Our target was the probable disease resistance protein RPP1, from the NPAAA clade.

Target sequence: MDHVQLIGDYGYLSKQLRWICWQGFPSKYIPNNFCMKNVIAMELKHSNLQLVWKQPQELQVLERLKFLNLSHSKYLIETPDFSTLPSLEWLILKDCSSLCKVHPSIGDLCNLLLLNLKNCTNLRSLPRELYKSKSLRTLILSGCFEIDILEEDIGQMKSFITLITNY

Starting binder sequence: GFKRGFEVFTAISAFPDKDGKLMYQAQVFVRMKNKNGEPGWAIFILQPTDDLDVARKQLDDFLDSPEFARKLELFDRLWNEDQ

Predicted complex (target, then binder):
Amino acid sequence: MDHVQLIGDYGYLSKQLRWICWQGFPSKYIPNNFCMKNVIAMELKHSNLQLVWKQPQELQVLERLKFLNLSHSKYLIETPDFSTLPSLEWLILKDCSSLCKVHPSIGDLCNLLLLNLKNCTNLRSLPRELYKSKSLRTLILSGCFEIDILEEDIGQMKSFITLITNY
Amino acid sequence: GFKRGFEVFTAISAFPDKDGKLMYQAQVFVRMKNKNGEPGWAIFILQPTDDLDVARKQLDDFLDSPEFARKLELFDRLWNEDQ
Repeated sequence: MDHVQLIGDYGYLSKQLRWICWQGFPSKYIPNNFCMKNVIAMELKHSNLQLVWKQPQELQVLERLKFLNLSHSKYLIETPDFSTLPSLEWLILKDCSSLCKVHPSIGDLCNLLLLNLKNCTNLRSLPRELYKSKSLRTLILSGCFEIDILEEDIGQMKSFITLITNY
Repeated sequence: GFKRGFEVFTAISAFPDKDGKLMYQAQVFVRMKNKNGEPGWAIFILQPTDDLDVARKQLDDFLDSPEFARKLELFDRLWNEDQ
């Protein structure tokens, strides 16, 4: 039995839960009965996540979530639709080696300051909407060997960007 | 008990894996009130192991780690900045 039930079984704590850091999160997606609406920071590192939400139609919006770290989630294929995470400021997807798509709604995140995609080796492109962000200050793409970023796209960004390639 | 100015509680849970092998997992629960007196919890769930003494050492090492201290500082800042 995976330990996902520990948080669900402590539903009393869910109203006051602000931060969860779970190493080895065992589920393929965050269960619908996972009451996380008041969480400000979520770290599900080395997770078995394949998708953040099971269904494309989500009724759950994490309106207060500012910090999301899914580092080393080697099975994660796509980011969620960021309309479900509207307050996000920090998104860390380091070493998500199966990640092949960043949802274009990332461009709607008006508070996003940092996007870390280090070693997302299957990621072939970033959505054009990302380069129009007025808030993004740090973009980490070191080890994303399949991404070609055009100079004109970089020139649209108004924040300092750190780009490291393994040339 | 209190660690680094926060109320800290710990546990090591035991559970069978898919093959029935007993696994141990350290858990840390931190309670903090923001500037308005509202309580908030942070939960840290560490990597499971098949050796209880290893789980105990992982827990002790984590509680004394600079990483834990930095996470508590970030929690304090984020919880006080939340509107």

Every structure and effect you will hear about was predicted by computation, and none was measured in an experiment.

## Round 1

F15Y+E81R made no real difference to predicted binding, so we kept the parent sequence. On the binder's first strand, Phe15 had rested against the target's His3, whereas tyrosine found no steady partner. In the second helix, Arg81 formed a salt bridge with the target's Glu89 but brought its positive charge near the target's Lys66. Gains and losses may have cancelled.

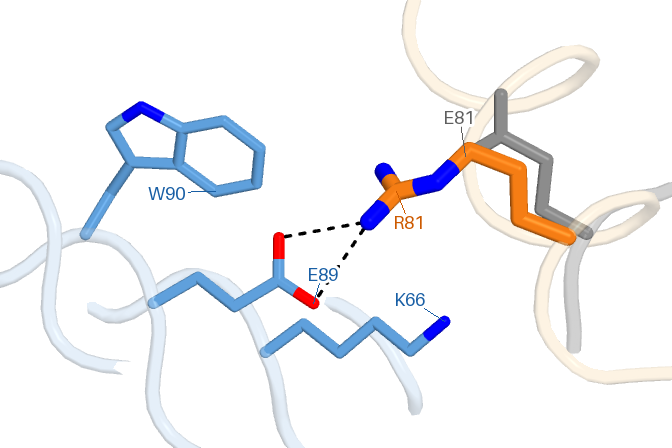
E81R beside the target's Lys66, Glu89 and Trp90, with the old side chain gray, the new one orange and target residues blue. Dashes in these pictures mark polar contacts in a single prediction; the text goes by what most predictions agree on, which may be fewer bonds.

## Round 2

With I45S+K71I, the predicted verdict was impairment. Binder position 45, on the third strand, kept its backbone hydrogen bonds to the target's Cys21 and Gln23, though serine offered much less nonpolar surface to the target's Trp22. In the second helix, Ile71 traded lysine's salt bridge with the target's Glu43 for contact with Trp19. Either replacement could have been responsible.

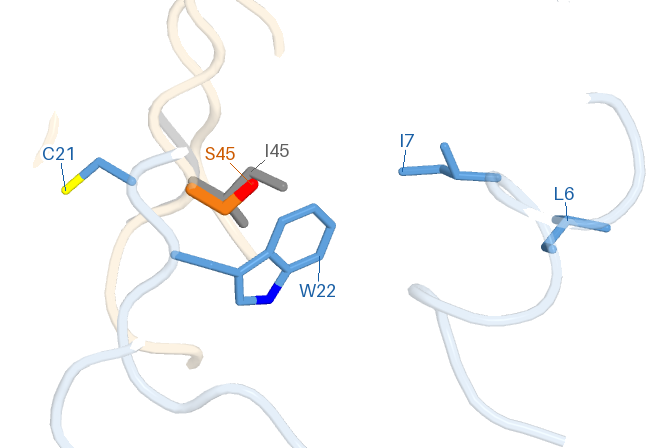
I45S with the target's Leu6, Ile7, Cys21 and Trp22.

## Round 3

For I45A+L78P, predicted affinity declined steeply from the parent sequence, and the binder could not be placed reliably. Its Ile45 had lain against the target's Trp22, and its Leu78 against Ile40 and Trp90. Alanine probably left a gap, while proline, which cannot donate a backbone hydrogen bond, may have disrupted the second helix.

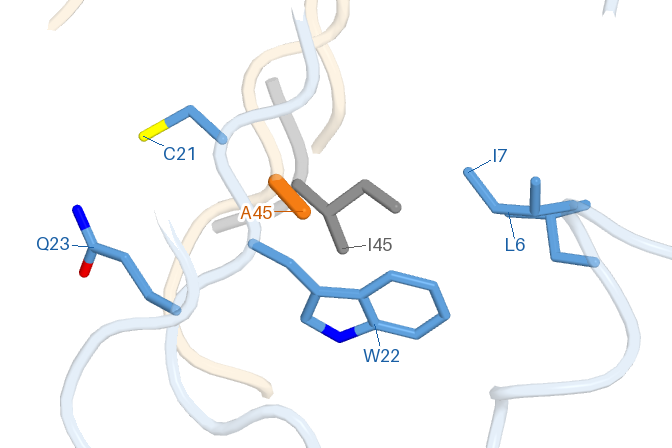
I45A laid onto the parent's pose, with the target's Ile7, Cys21, Trp22 and Gln23.

## Round 4

The F44Q+K71N variant brought no predicted gain or loss. On the binder's third strand, Gln44 preserved phenylalanine's contact with the target's Cys21 and also reached Trp19. The binder's Asn71 met that same tryptophan, giving up the bridge to the target's Glu43 but also removing a positive charge near Lys45. So that salt bridge looked dispensable, at least in this pairing.

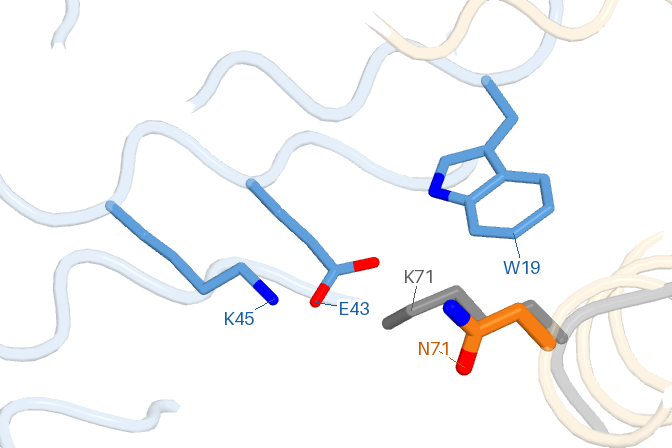
K71N with the target's Trp19, Glu43 and Lys45.

## Round 5

The binder with I45P+F75M was predicted to underperform the parent sequence badly. Its Pro45 still touched the target's Trp22, but the backbone hydrogen bonds to Cys21 and Gln23 were gone, as you might expect with proline in a paired strand. In the second helix, Met75 kept the target's Trp19 but lost phenylalanine's contact with Arg18. Both losses plausibly mattered.

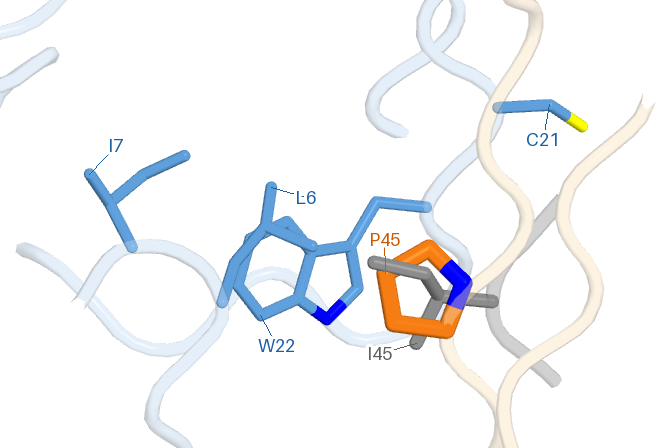
I45P with the target's Leu6, Ile7, Cys21 and Trp22.

## Round 6

Given P16I+L78R, predicted binding dropped sharply, and no dependable complex emerged. Pro16, on the binder's first strand, had only grazed the target's Met1. Its Leu78, however, had sat against the target's Ile40 and Trp90, a greasy surface that seems ill suited to charged arginine. That made L78R the likelier cause, though a folding effect of P16I remained possible.

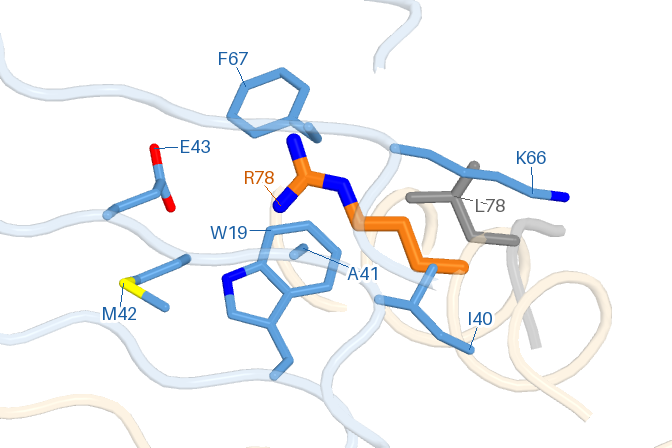
L78R laid onto the parent's pose, with the target's Trp19, Ile40, Lys66 and Phe67.

## Round 7

P39Q+I45L left computed binding about where it was. The binder's Leu45 maintained the strand pairing and the contact with the target's Trp22, and added Ile20. Earlier in that strand, Gln39 only brushed the target's Gln16, where proline had nestled. Position 45 apparently accepted another bulky aliphatic side chain.

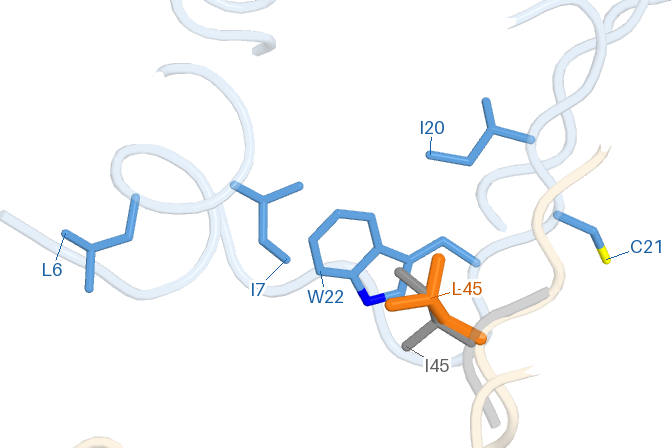
I45L with the target's Ile7, Ile20, Cys21 and Trp22.

## Round 8

When F44Y+L78R was introduced, the prediction was severe impairment, without a trustworthy binding arrangement. Tyrosine merely added a hydroxyl to the binder ring that had faced the target's Cys21. Arginine again displaced the leucine that had covered the target's Ile40 and Trp90. Seeing the same collapse with a different companion strengthened the case against Arg78.

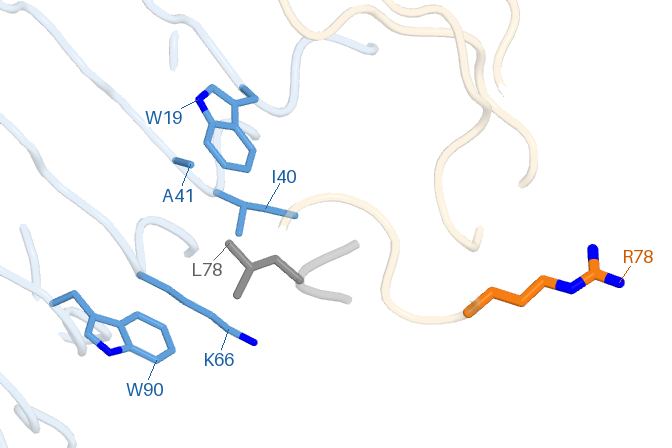
L78R laid onto the parent's pose, with the target's Trp19, Ile40, Lys66 and Trp90.

## Round 9

With I43L+D82E, predicted affinity showed no real departure from the parent sequence. The binder's Leu43 retained its backbone hydrogen bonds to the target's Trp19 and Cys21, while its side-chain contact moved from Leu17 to Ile20. Near the binder's tail, Glu82 kept the salt bridge to the target's Arg64 and leaned on Lys66 instead of Ile40. Each replacement conserved the chemistry that probably mattered.

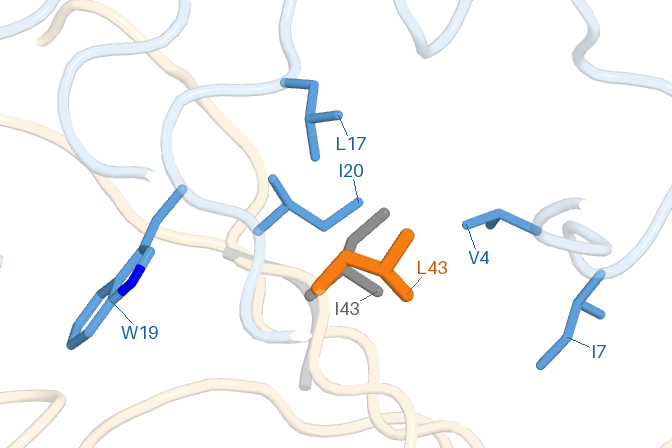
I43L with the target's Leu17, Trp19 and Ile20.

## Round 10

The A11V+F44Y variant was neither a gain nor a loss in predicted binding. Binder position 11, on the first strand, had no lasting target contact before or after, and Tyr44 met the target's Cys21 as phenylalanine had. Since tyrosine was tolerated here, the collapse in round 8 pointed further toward L78R.

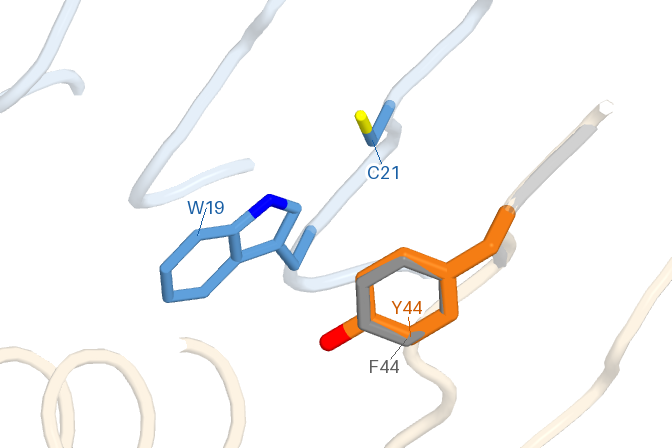
F44Y with the target's Trp19 and Cys21.

## Round 11

The binder with Q47Y+W79F was predicted to outbind the parent sequence, and it became the new parent. In the loop after the binder's third strand, Gln47 had only skimmed the target's Gln23 and Gly24. Tyrosine settled against both, plausibly because a flat ring can lie close to the exposed backbone around a glycine. In the second helix, Phe79 kept tryptophan's contact with the target's Arg18 but lost Ile40. The added contact favored Tyr47 as the explanation, though the two were not separated.

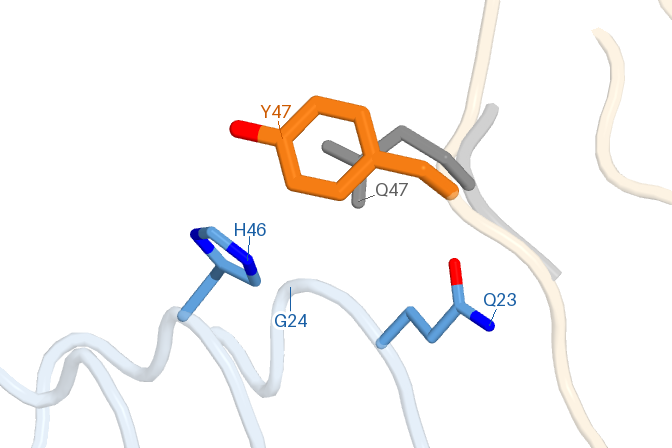
Q47Y with the target's Gln23, Gly24 and His46.

## Round 12

Given Y47V+Q83E, predicted binding fell. The binder's Val47 still touched the target's Gln23 but no longer covered Gly24. Its terminal residue, at position 83, had no stable target contact in either form. That suggested the reach of the tyrosine ring had been useful.

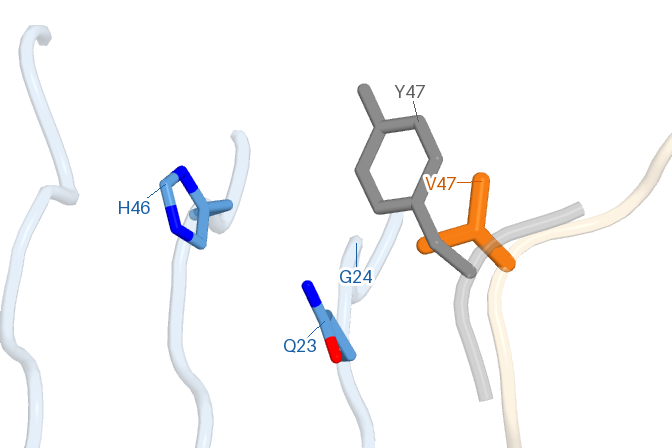
Y47V with the target's Gln23, Gly24 and His46.

## Round 13

L78D+E81Y made predicted binding weaker. The binder's Asp78 lost the target's Ile40 and Trp90 and only grazed Trp19, so a negative charge appeared unwelcome there too. Its Tyr81 gave up the salt bridge that Glu81 made with the target's Lys66 in this parent. Nearby, the binder's Asp82 let go of the target's Ile40 and Arg64, as though the whole helix end had loosened.

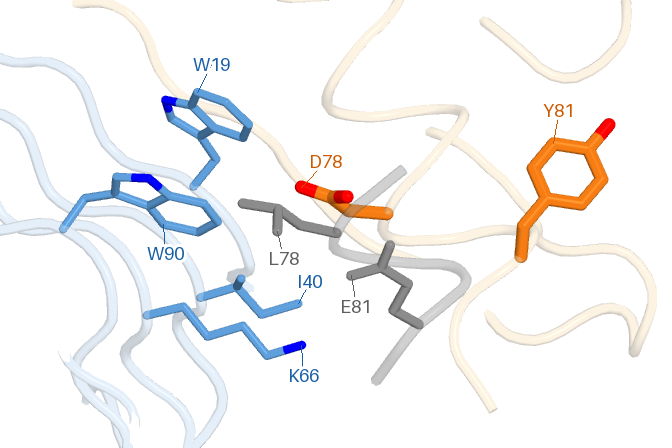
L78D+E81Y with the target's Trp19, Ile40, Lys66 and Trp90.

## Round 14

With K71W+F79Q, the predicted verdict was a large impairment. The binder's Trp71 touched the target's Trp19, Cys21 and Glu43, but could form no salt bridge. Its Gln79 lost the target's Arg18, as did its Phe75. Extra bulk at position 71 evidently did not rescue a helix that had lost its aromatic contacts with that arginine, and may itself have been awkward.

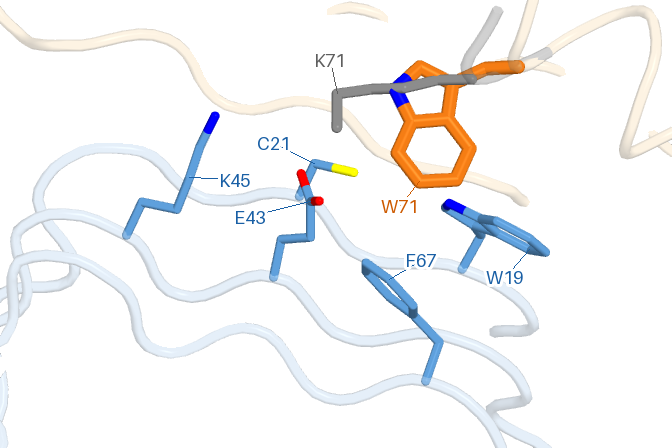
K71W with the target's Trp19, Cys21, Glu43 and Lys45.

## Round 15

For F15Y+L74M, predicted affinity improved on the parent sequence, and both replacements were carried forward. In this parent, Leu74 of the second helix touched only the target's Trp19. Methionine also reached Phe67 and Trp90, and its flexible, sulfur-containing chain is a natural fit among aromatic rings. The binder's Tyr15 kept the target's His3 but lost Leu6. F15Y had also appeared in the neutral first round, so Met74 was the likelier contributor, although it was never tried alone.

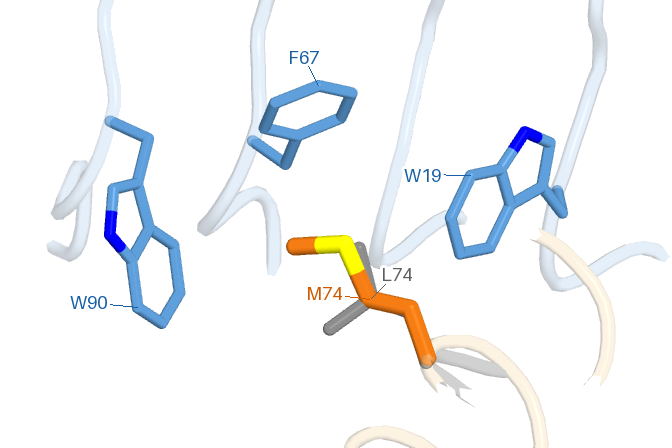
L74M with the target's Trp19, Phe67 and Trp90.

## Round 16

The S13D+I45E variant was one to drop, with far worse predicted binding and no credible placement on the target. Ser13, on the binder's first strand, had been only marginally in touch with the target's His3. Glu45 put a charge where isoleucine had met the target's Trp22, and the cost of burying it seemed the more likely problem.

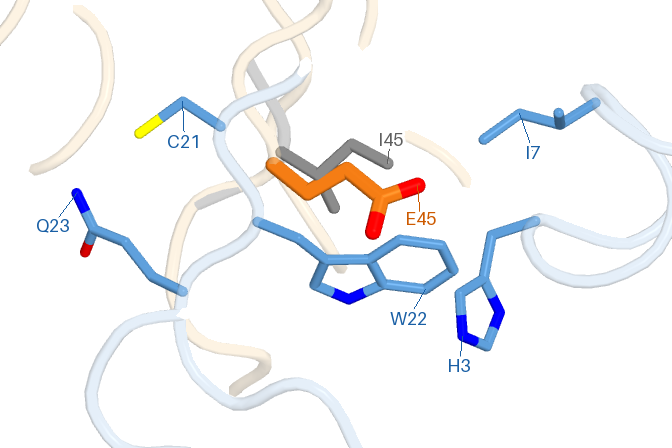
I45E laid onto the parent's pose, with the target's Ile7, Cys21, Trp22 and Gln23.

## Round 17

The binder with Y47K+K71A fell short of the parent sequence in predicted binding. Its Tyr47 had by now spanned the target's Gln23, Gly24 and His46, and lysine, like valine before it, missed Gly24. Its Ala71 lost the bridge to the target's Glu43 and hardly reached Trp19. The binder's Gln25 also lost a hydrogen bond to the target's His3, so no single cause could be assigned.

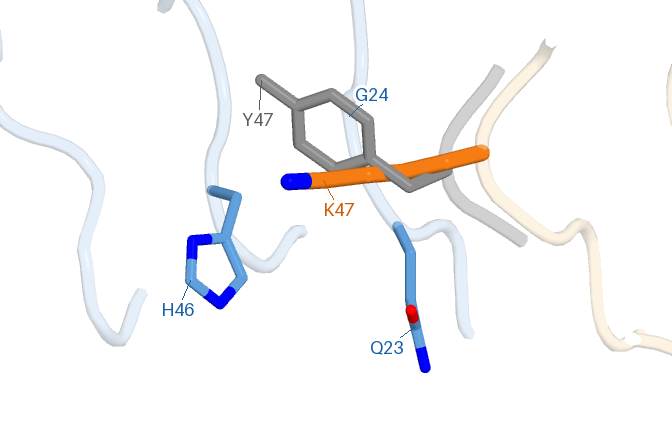
Y47K with the target's Gln23, Gly24 and His46.

## Round 18

Given A42P+K71V, predicted binding plunged, leaving no reliable model of the complex. The binder's Ala42 had touched the target's Trp19 from within the pairing strand, where proline could distort the backbone. Val71 removed the salt bridge to the target's Glu43 and is a poor helix former. Since asparagine had been tolerated at position 71, proline was the stronger suspect.

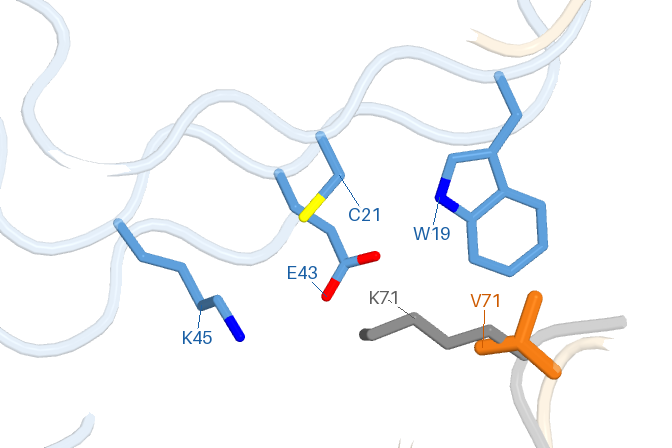
K71V laid onto the parent's pose, with the target's Trp19, Cys21, Glu43 and Lys45.

## What this target wants

The best design came from round 15 and carried F15Y+Q47Y+L74M+W79F. Its interface was modelled with confidence, and it was predicted to bind better than the start.

Final binder sequence: GFKRGFEVFTAISAYPDKDGKLMYQAQVFVRMKNKNGEPGWAIFILYPTDDLDVARKQLDDFLDSPEFARKLEMFDRLFNEDQ

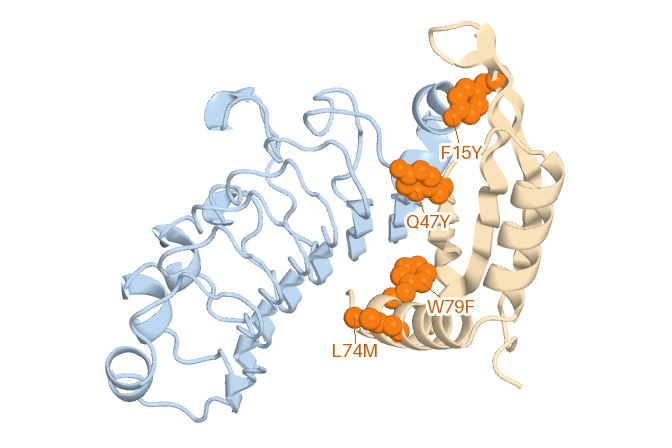
The whole final complex, with the target pale blue, the binder pale orange and the side chains that differ from the start as orange spheres.

So what did the predictions favor? First, they favored an unbroken strand, with the binder's Trp41, Ile43 and Ile45 making backbone hydrogen bonds along the target from Gln16 to Gln23. Trp41 also covered the target's Leu13 and Leu17, though it was never varied. Binder positions 43 and 45 suited isoleucine or leucine, while position 44 was more forgiving. Just beyond, tyrosine at 47 was preferred over the target's Gln23, Gly24 and His46.

Second, they favored a nonpolar face on the binder's second helix: methionine at 74 among the target's Trp19, Phe67 and Trp90, leucine at 78 against Ile40 and Trp90, and aromatic rings at 75 and 79 beside Arg18. Around that face, the binder's Glu67, Lys71 and Asp82 paired with the target's Lys45, Glu43 and Arg64, respectively, although the Lys71 bridge did not appear essential.

Finally, remembering that replacements always came in pairs, the predictions argued against proline at binder positions 42, 45 and 78, small or charged side chains at 45, a charge of either sign at 78, and giving up the rings at 47, 75 and 79.